A tryptophan sits at the very end of the target chain, on a loop, offering a broad aromatic ring for a binder to lean against and a ring NH for hydrogen bonding. The target is tachylectin from Streptacidiphilus jiangxiensis, possibly just one domain of it, and the binder is a 63-residue minibinder. The structures here are computed rather than measured, so read every effect on binding as a prediction.

The target sequence: MTQVTSTFDGTGDIFAVDGSGNLFRYHAPNYYGSQRTQIGTSWNTMSQIVGVGNTTGSGSDDIIAVDASTGILYRYTGPNYYGSQKVQIGTSWNTMTNLAAIPGNGTTDLLATNISTQNLYRYTGPNYSGSTATQVGNGW

The starting binder: SSSVNMTKKDFKKAAADLKKKFPGVKFMRSPGGGSNLTSEEMRAILRQMQNQALAVELEKKEN

Predicted complex (target, then binder):
């Protein structure tokens, strides 16, 4: 797999993208390939994906993703994660790496490293606006 | 939702153990000594490292 992220919904499940851009959900604790579900294609266009659980109140898990070519951060809502359901929530996210979900106060927050400075920031969900960013580390 | 606080020492040990177990994996940068991360922040980074290892393991299983 080229990317793996936790679903962040308490199940221990993961989202995974293969070298062909196929998006799968694997089930904890063993992640057997025979039990995976393919939930998308063309996800190789995303430089990073992060499971953030249900951030929209929809009852389904969400995925945030950075489009590699544009730097746009999208939110995809489950259960099918169709491109027609995506919402642009940010720009210039191609300047960031090592995105990771973290529990917030009533939301899912995001850790991200600025590539140029190596500073680690925490963003408040569900939209991760730059105005919410707090530097929490350096040398990451 | 574990409430057990992870110390910086615990985090460094867990990260080192992952690197030892998965020597072929190119993990994200090592945690800097100058950061005062919370326990939750350290757990989030460790989980990301675990998922990097899992990506390699799933590639082997899927061949």

In the starting model, F11 from the binder's first helix and the loop residues M28, R29, P31, S35 and L37 gather around that tryptophan, W140. The binder's second helix then runs past the target's L111 and R122 toward a patch formed by M1, V4, I14, Y26 and Y31. Each mutant is made from the best design so far and compared with it.

Assuming the binder acquires R29K+Q48N, the complex is predicted to be more stable. In the loop, R29 rested against the target's Q118 and W140, which lysine only grazes. On the second helix, Q48 hydrogen-bonded to the target backbone at N98 and L99, and the shorter asparagine keeps the L99 bond and the contact with A100. Elsewhere, the binder's G34 gains a backbone hydrogen bond to the target's N138 and L54 reaches V4, while A44 leaves I102. The benefit may come from these wider adjustments, since the substituted residues themselves lose contacts. Both substitutions are carried forward.

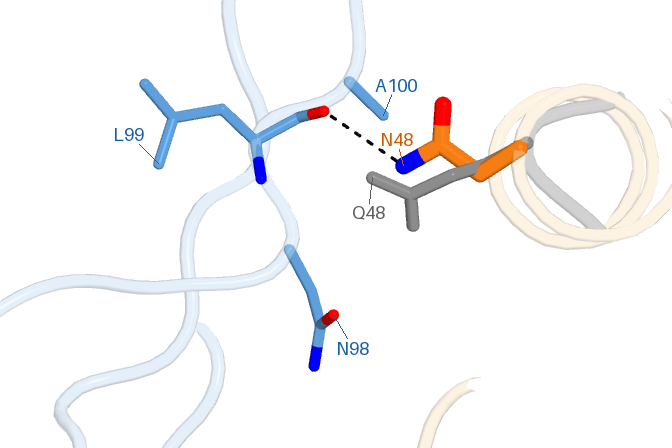
Q48N beside the target's N98, L99 and A100, with the old side chain in gray, the new one in orange and target residues in blue. Each close-up shows one of several predicted models, with close polar atoms joined by dashes; the text counts only contacts that most of the models share.

Swap in G34N+L37I and predicted binding ends up about the same. Loop position 34 bonds to the target's N138 through its backbone, which asparagine does as glycine did. Isoleucine at 37 stays against the target's V136 and W140 but loses L120, while the binder's N36 gains a backbone hydrogen bond with V136. Loss and gain may cancel, and neither substitution is kept.

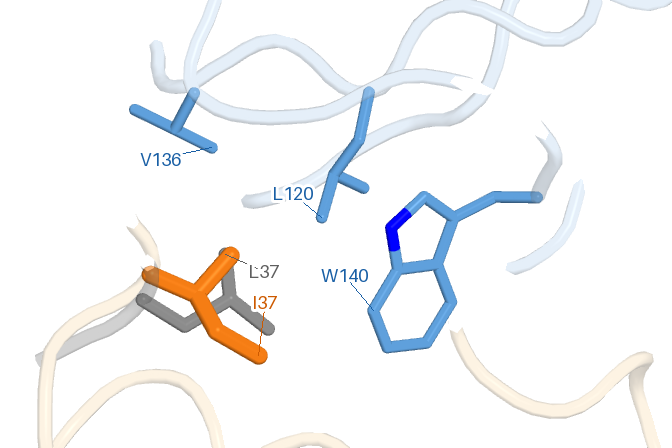
L37I with the target's L120, V136 and W140.

The binder with E41A+A44P is expected to bind far less tightly than the best design so far. E41 formed a salt bridge with the target's R122 and lay against I102, L111 and V136, while A44 only skimmed the surface. The mutant has no reliable modelled placement, so its contacts are unknown. Alanine cannot make the salt bridge, and proline probably disrupts the second helix; either could be responsible.

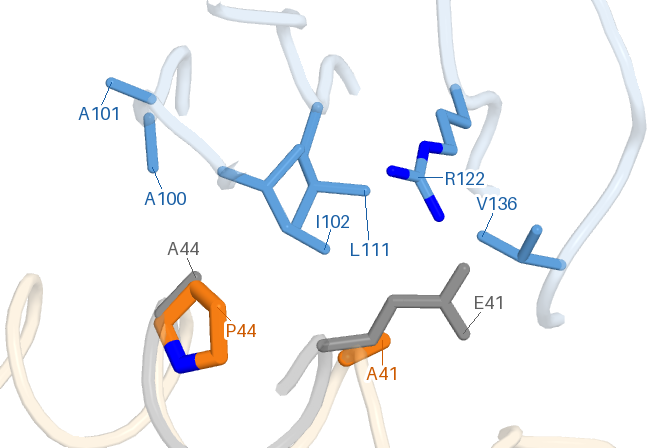
E41A+A44P among the target's I102, L111, R122 and V136.

For K29Y+L37I, the predicted direction of binding is downward. Where K29 had only glancing contacts, tyrosine touches the target's N98 and hydrogen-bonds to its backbone. I37 keeps the target's W140 and makes a backbone bond with V136, but gives up leucine's snug fit against L120 and V136. The binder's S35 also loses its bond to the N138 backbone. Since L37I was tolerated with another partner, suspicion falls on tyrosine shifting the loop.

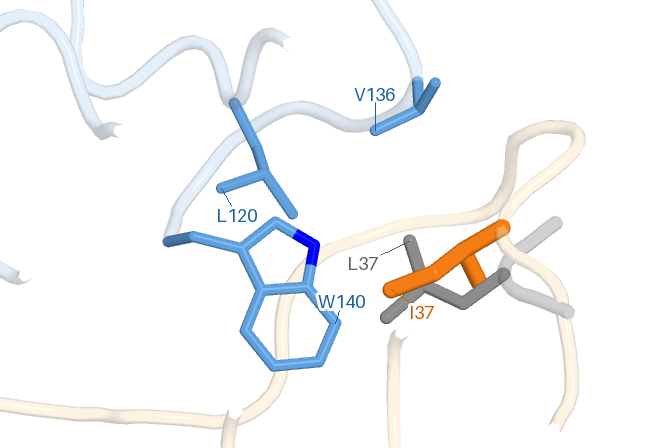
L37I in the binder's loop, near the target's L120, V136 and W140.

Once K29V+E59D is in the sequence, computed affinity is lower. Valine settles against the target's W140, but the binder's P31 loses its own contact with that ring. Near the end of the second helix, aspartate preserves glutamate's hydrogen bond to the backbone of the target's M1. The binder's K61 gains a bond to the target's N30 backbone, and L54 slips off V4. The lost nonpolar contacts may outweigh the additions.

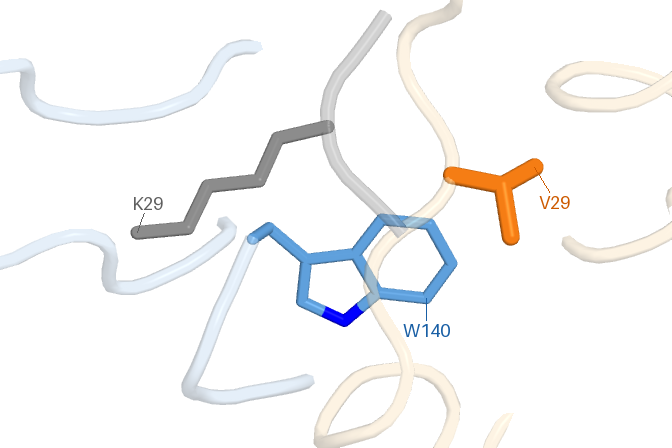
K29V and the target's W140, with the old binder laid onto the new pose.

Against the target, the S35D+E40D mutant is predicted to outperform the best design so far. S35 already hydrogen-bonded to the target's W140 and the N138 backbone. Aspartate keeps those bonds, adds another to N138 and touches G137. On the second helix, shortening residue 40 moves its contact from the target's I102 to P103. The binder's K29 now meets G139 and I45 meets L111, although G34 loses its bond to N138. A carboxylate is a good hydrogen-bond acceptor, making D35 a plausible source of the gain, though it is not tested alone. Both substitutions stay.

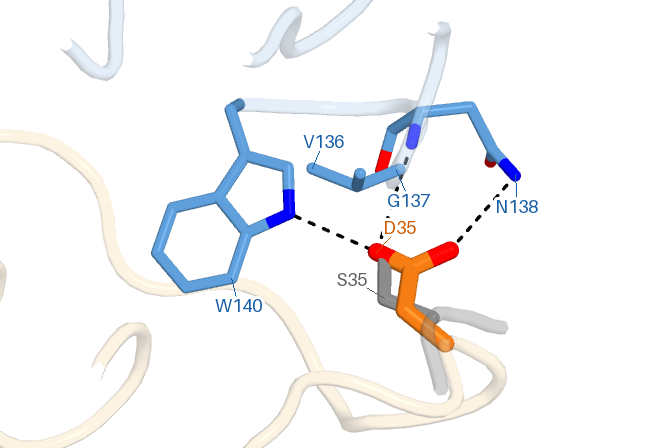
S35D alongside the target's V136, G137, N138 and W140.

If the binder takes on K12L+E59R, the modelled complex becomes less stable. Position 12, in the first helix, has no lasting contact with the target as either lysine or leucine. Arginine at 59 loses the hydrogen bond to the backbone of the target's M1 and hardly reaches that residue. That is the visible cost, although K12L could also affect the binder's own fold.

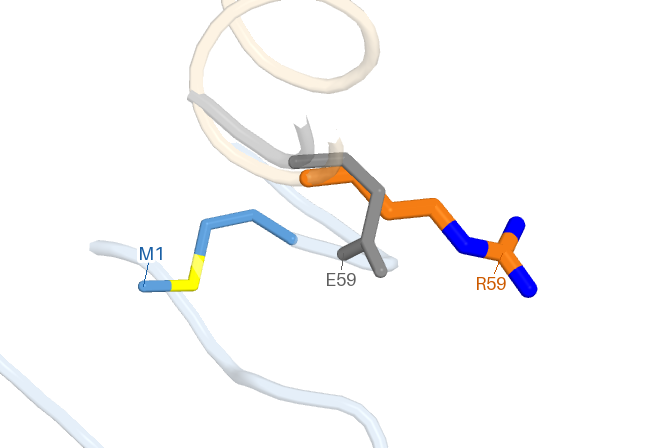
E59R next to the target's M1.

Swap in R47E+A55E and the result is a much weaker predicted binder. R47 only brushed the target, whereas A55, further along the second helix, nestled against the target's M1 and V4 and shared a backbone hydrogen bond with M1. No convincing bound arrangement emerges for the mutant. Where backbones approach so closely, there is probably little room for a charged glutamate, though the charge reversal at 47 may contribute.

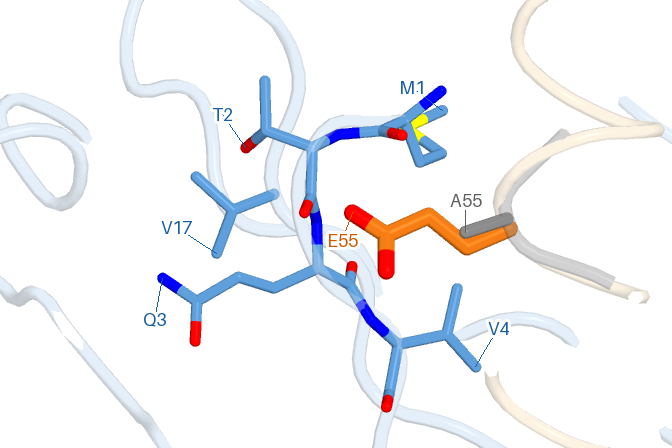
A55E laid onto the earlier design's pose, with the target's M1, T2, Q3, V4 and V17.

The binder with S30V+N48K+K61R is predicted to hold the target more tightly. In the loop, serine scarcely met the target's W140, and valine brings a nonpolar surface up against it. N48, which in the best design so far bonded to the target backbone at both N98 and L99, gives way to a lysine that keeps the L99 bond and lies along N98 instead of A100. Arginine at 61 turns a faint contact with the target's N30 into a hydrogen bond to its backbone. V30 and R61 both look helpful, but the credit cannot be divided, and all three substitutions are carried forward.

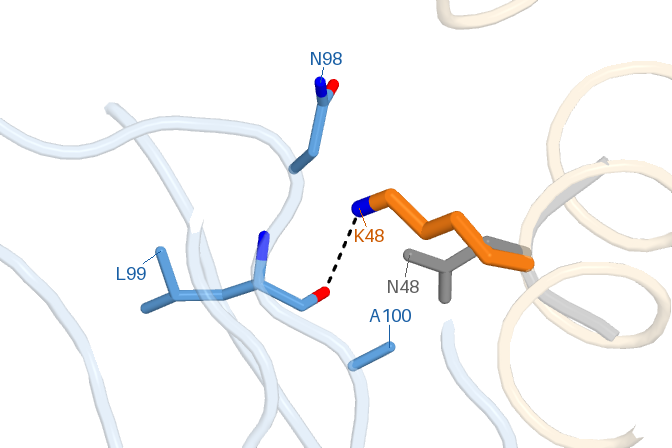
N48K by the target's N98, L99 and A100.

With L37Y+L54K, predicted binding heads sharply downward. Both leucines occupied hydrophobic spots: L37 against the target's V136 and W140, and L54 against V4, I14 and Y31. The mutant cannot be placed on the target with any certainty. Tyrosine may be too bulky for the first spot, and lysine would bring a charge into the second.

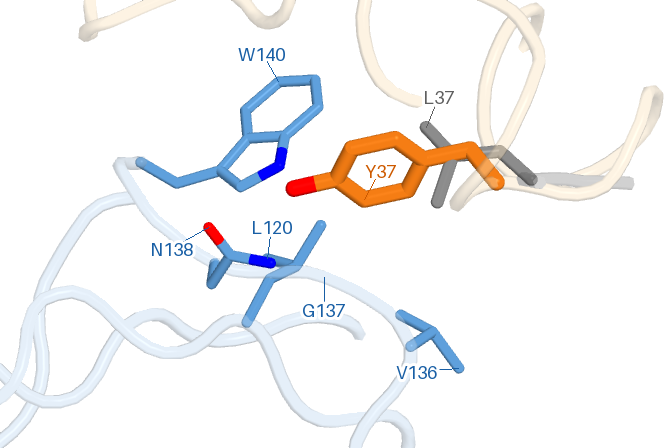
L37Y laid onto the earlier design's pose, near the target's L120, V136, N138 and W140.

Once E41Q+L58V is in place, affinity is expected to be far lower. Glutamine is close to glutamate in shape but uncharged, so the salt bridge to the target's R122 disappears; it keeps L111 and trades V136 for I102. Valine at 58 still touches the target's M1 and Y26, but along the same helix N51 loses its hydrogen bond to the target's S6 and L54 loses V4. The missing charge is a likely cause, perhaps compounded by valine's poor fit in helices.

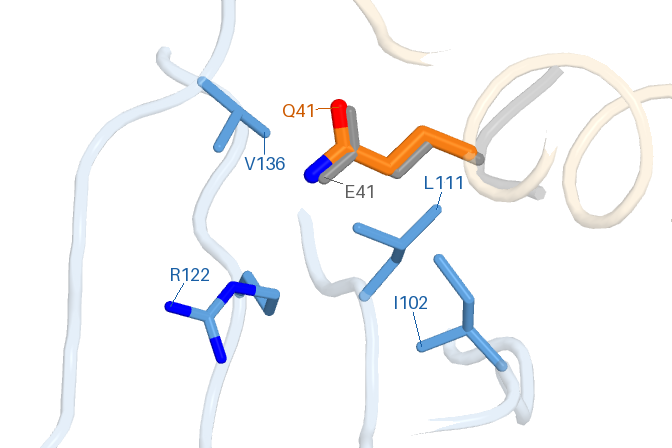
E41Q with the target's I102, L111, R122 and V136.

Against the target, the L37M+E62A mutant fares worse in the prediction. Methionine keeps the target's W140 but loses V136, and the binder's K29 also comes away from W140. At the tip of the second helix, alanine gives up glutamate's hydrogen bond to the target's Y26 and its salt bridge with R36. New contacts from the binder's K48 to A100 and from R61 to the Y31 backbone apparently do not make up the difference.

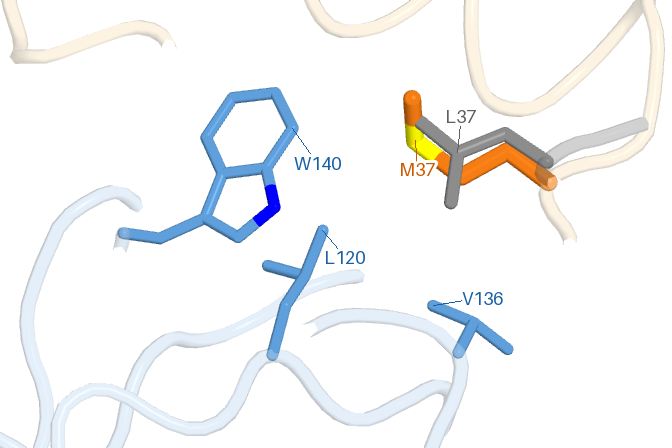
L37M beside the target's L120, V136 and W140.

Assuming the binder picks up P31A+N51K, the computed complex is far less stable. The loop's P31 lay against the target's G139 and W140, while N51 on the second helix touched V4 and hydrogen-bonded to S6. There is no trustworthy pose to inspect for the mutant. Alanine may loosen a loop that proline held in shape, and lysine may be too long to replace asparagine's close-range bond.

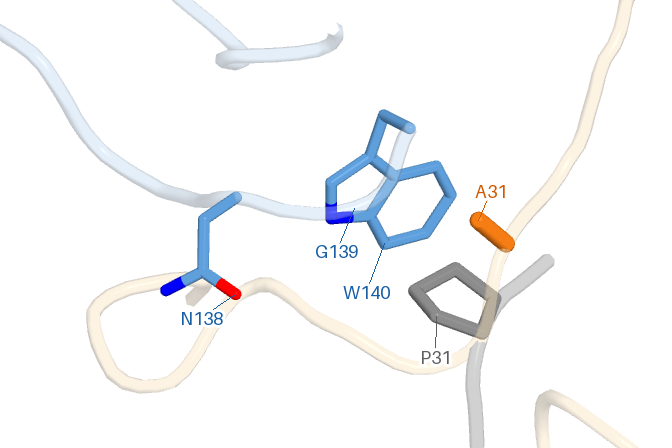
P31A with the target's N138, G139 and W140.

Swap in R47H+L58F and the binder ends up weaker in the model. Histidine, like arginine, only grazes the target's S6. Phenylalanine keeps leucine's contacts with the target's M1 and Y26 and extends to I14 and Y31, while the binder's A44 and K48 pick up I102 and A100. However, N51 loses its hydrogen bond to the target's S6, and R61 its bond to the N30 backbone. The larger ring may nudge the helix away from these polar partners, so touching more surface need not help.

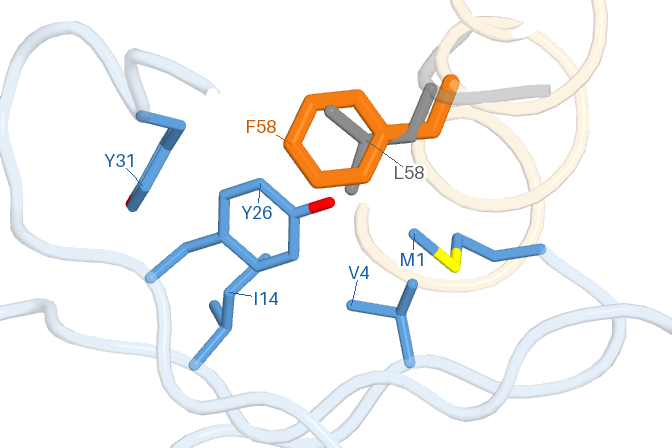
L58F amid the target's M1, V4, I14, Y26 and Y31.

The binder with F11R+K29Y is predicted to bind much less tightly than the best design so far. F11 leaned on the target's W140, and arginine finds no consistent contact. K29 touched W140 and bonded to the backbone of the target's G139, whereas tyrosine just skims the tryptophan. The binder's P31 also loses G139, and D35 loses its hydrogen bond to W140. The whole cradle around the tryptophan seems to loosen.

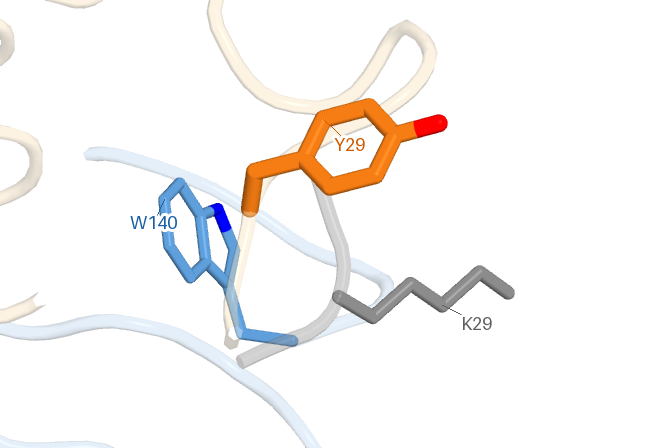
K29Y and the target's W140, with the old binder laid onto the new pose.

For E41L+L54A+L58I, computed binding falls steeply. Leucine at 41 touches the target's I102 and L111 but cannot pair with R122. Alanine at 54 is too short to cover the target's V4, I14 and Y31, while isoleucine at 58 retains M1 and Y26. The binder's R47 and N51 gain contacts with F8 and T5, yet its F11 leaves W140 and D35 loses G137 and the N138 backbone. Such distant changes suggest that the binder shifts when its helix loses these footholds.

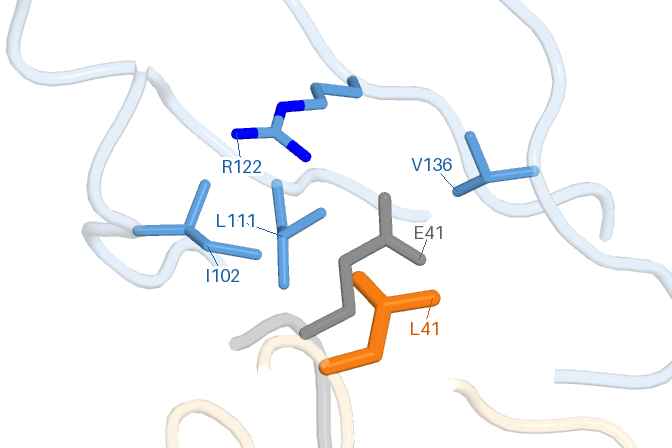
E41L facing the target's I102, L111, R122 and V136.

Once L37W+A44L is in the sequence, predicted affinity is far lower. L37 fitted against the target's V136 and W140, and A44 hovered over A100, A101, I102 and L111. The mutant settles into no dependable position. Both replacements are larger, so crowding is a reasonable guess: alanine's light contact does not guarantee room for leucine.

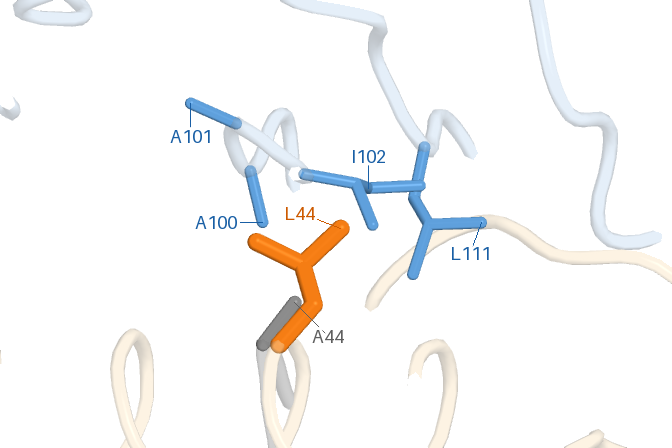
A44L laid onto the earlier design's pose, over the target's A100, A101, I102 and L111.

The best design overall carries R29K+S30V+S35D+E40D+Q48K+K61R relative to the start, with position 48 passing through asparagine on the way. It is predicted to bind far better than the starting binder, and its interface is modelled with confidence.

The final binder: SSSVNMTKKDFKKAAADLKKKFPGVKFMKVPGGGDNLTSDEMRAILRKMQNQALAVELEKREN

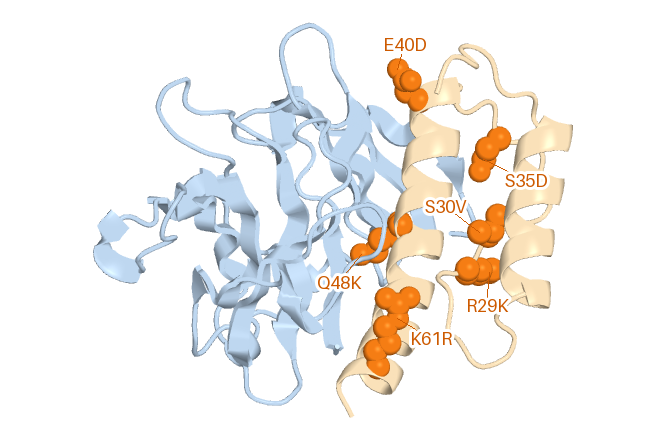
The whole final complex, with the target in pale blue, the binder in pale orange and the side chains that differ from the start as orange spheres.

What the predictions favor, first, is a close-fitting cradle for the target's W140. The binder builds it from nonpolar side chains at F11, M28, V30, P31, L37 and I45, with aspartate at 35 hydrogen-bonding to the target's N138 and W140, and lysine at 29 bonding to the G139 backbone. Position 37 appears to suit a medium aliphatic residue such as leucine.

Along the binder's second helix, they favor a negative charge at 41 for the target's R122, small residues at 44 and 55, and leucines at 54 and 58 for the hydrophobic patch around the target's M1, V4, I14, Y26 and Y31. Polar binder residues complete the fit: K48 bonds to the L99 backbone, N51 to S6, E59 to the M1 backbone, R61 to the N30 backbone, and E62 to Y26 and R36.

Because the substitutions always come in groups, advice on any single position is an inference. With that caveat, the predictions argue against aromatic residues at binder positions 29, 37 and 58, neutralizing 41, proline or bulk at 44, and charges at 11, 51, 54 and 55. They also counsel against gaining extra surface contact at the price of an existing hydrogen bond or salt bridge along the helix.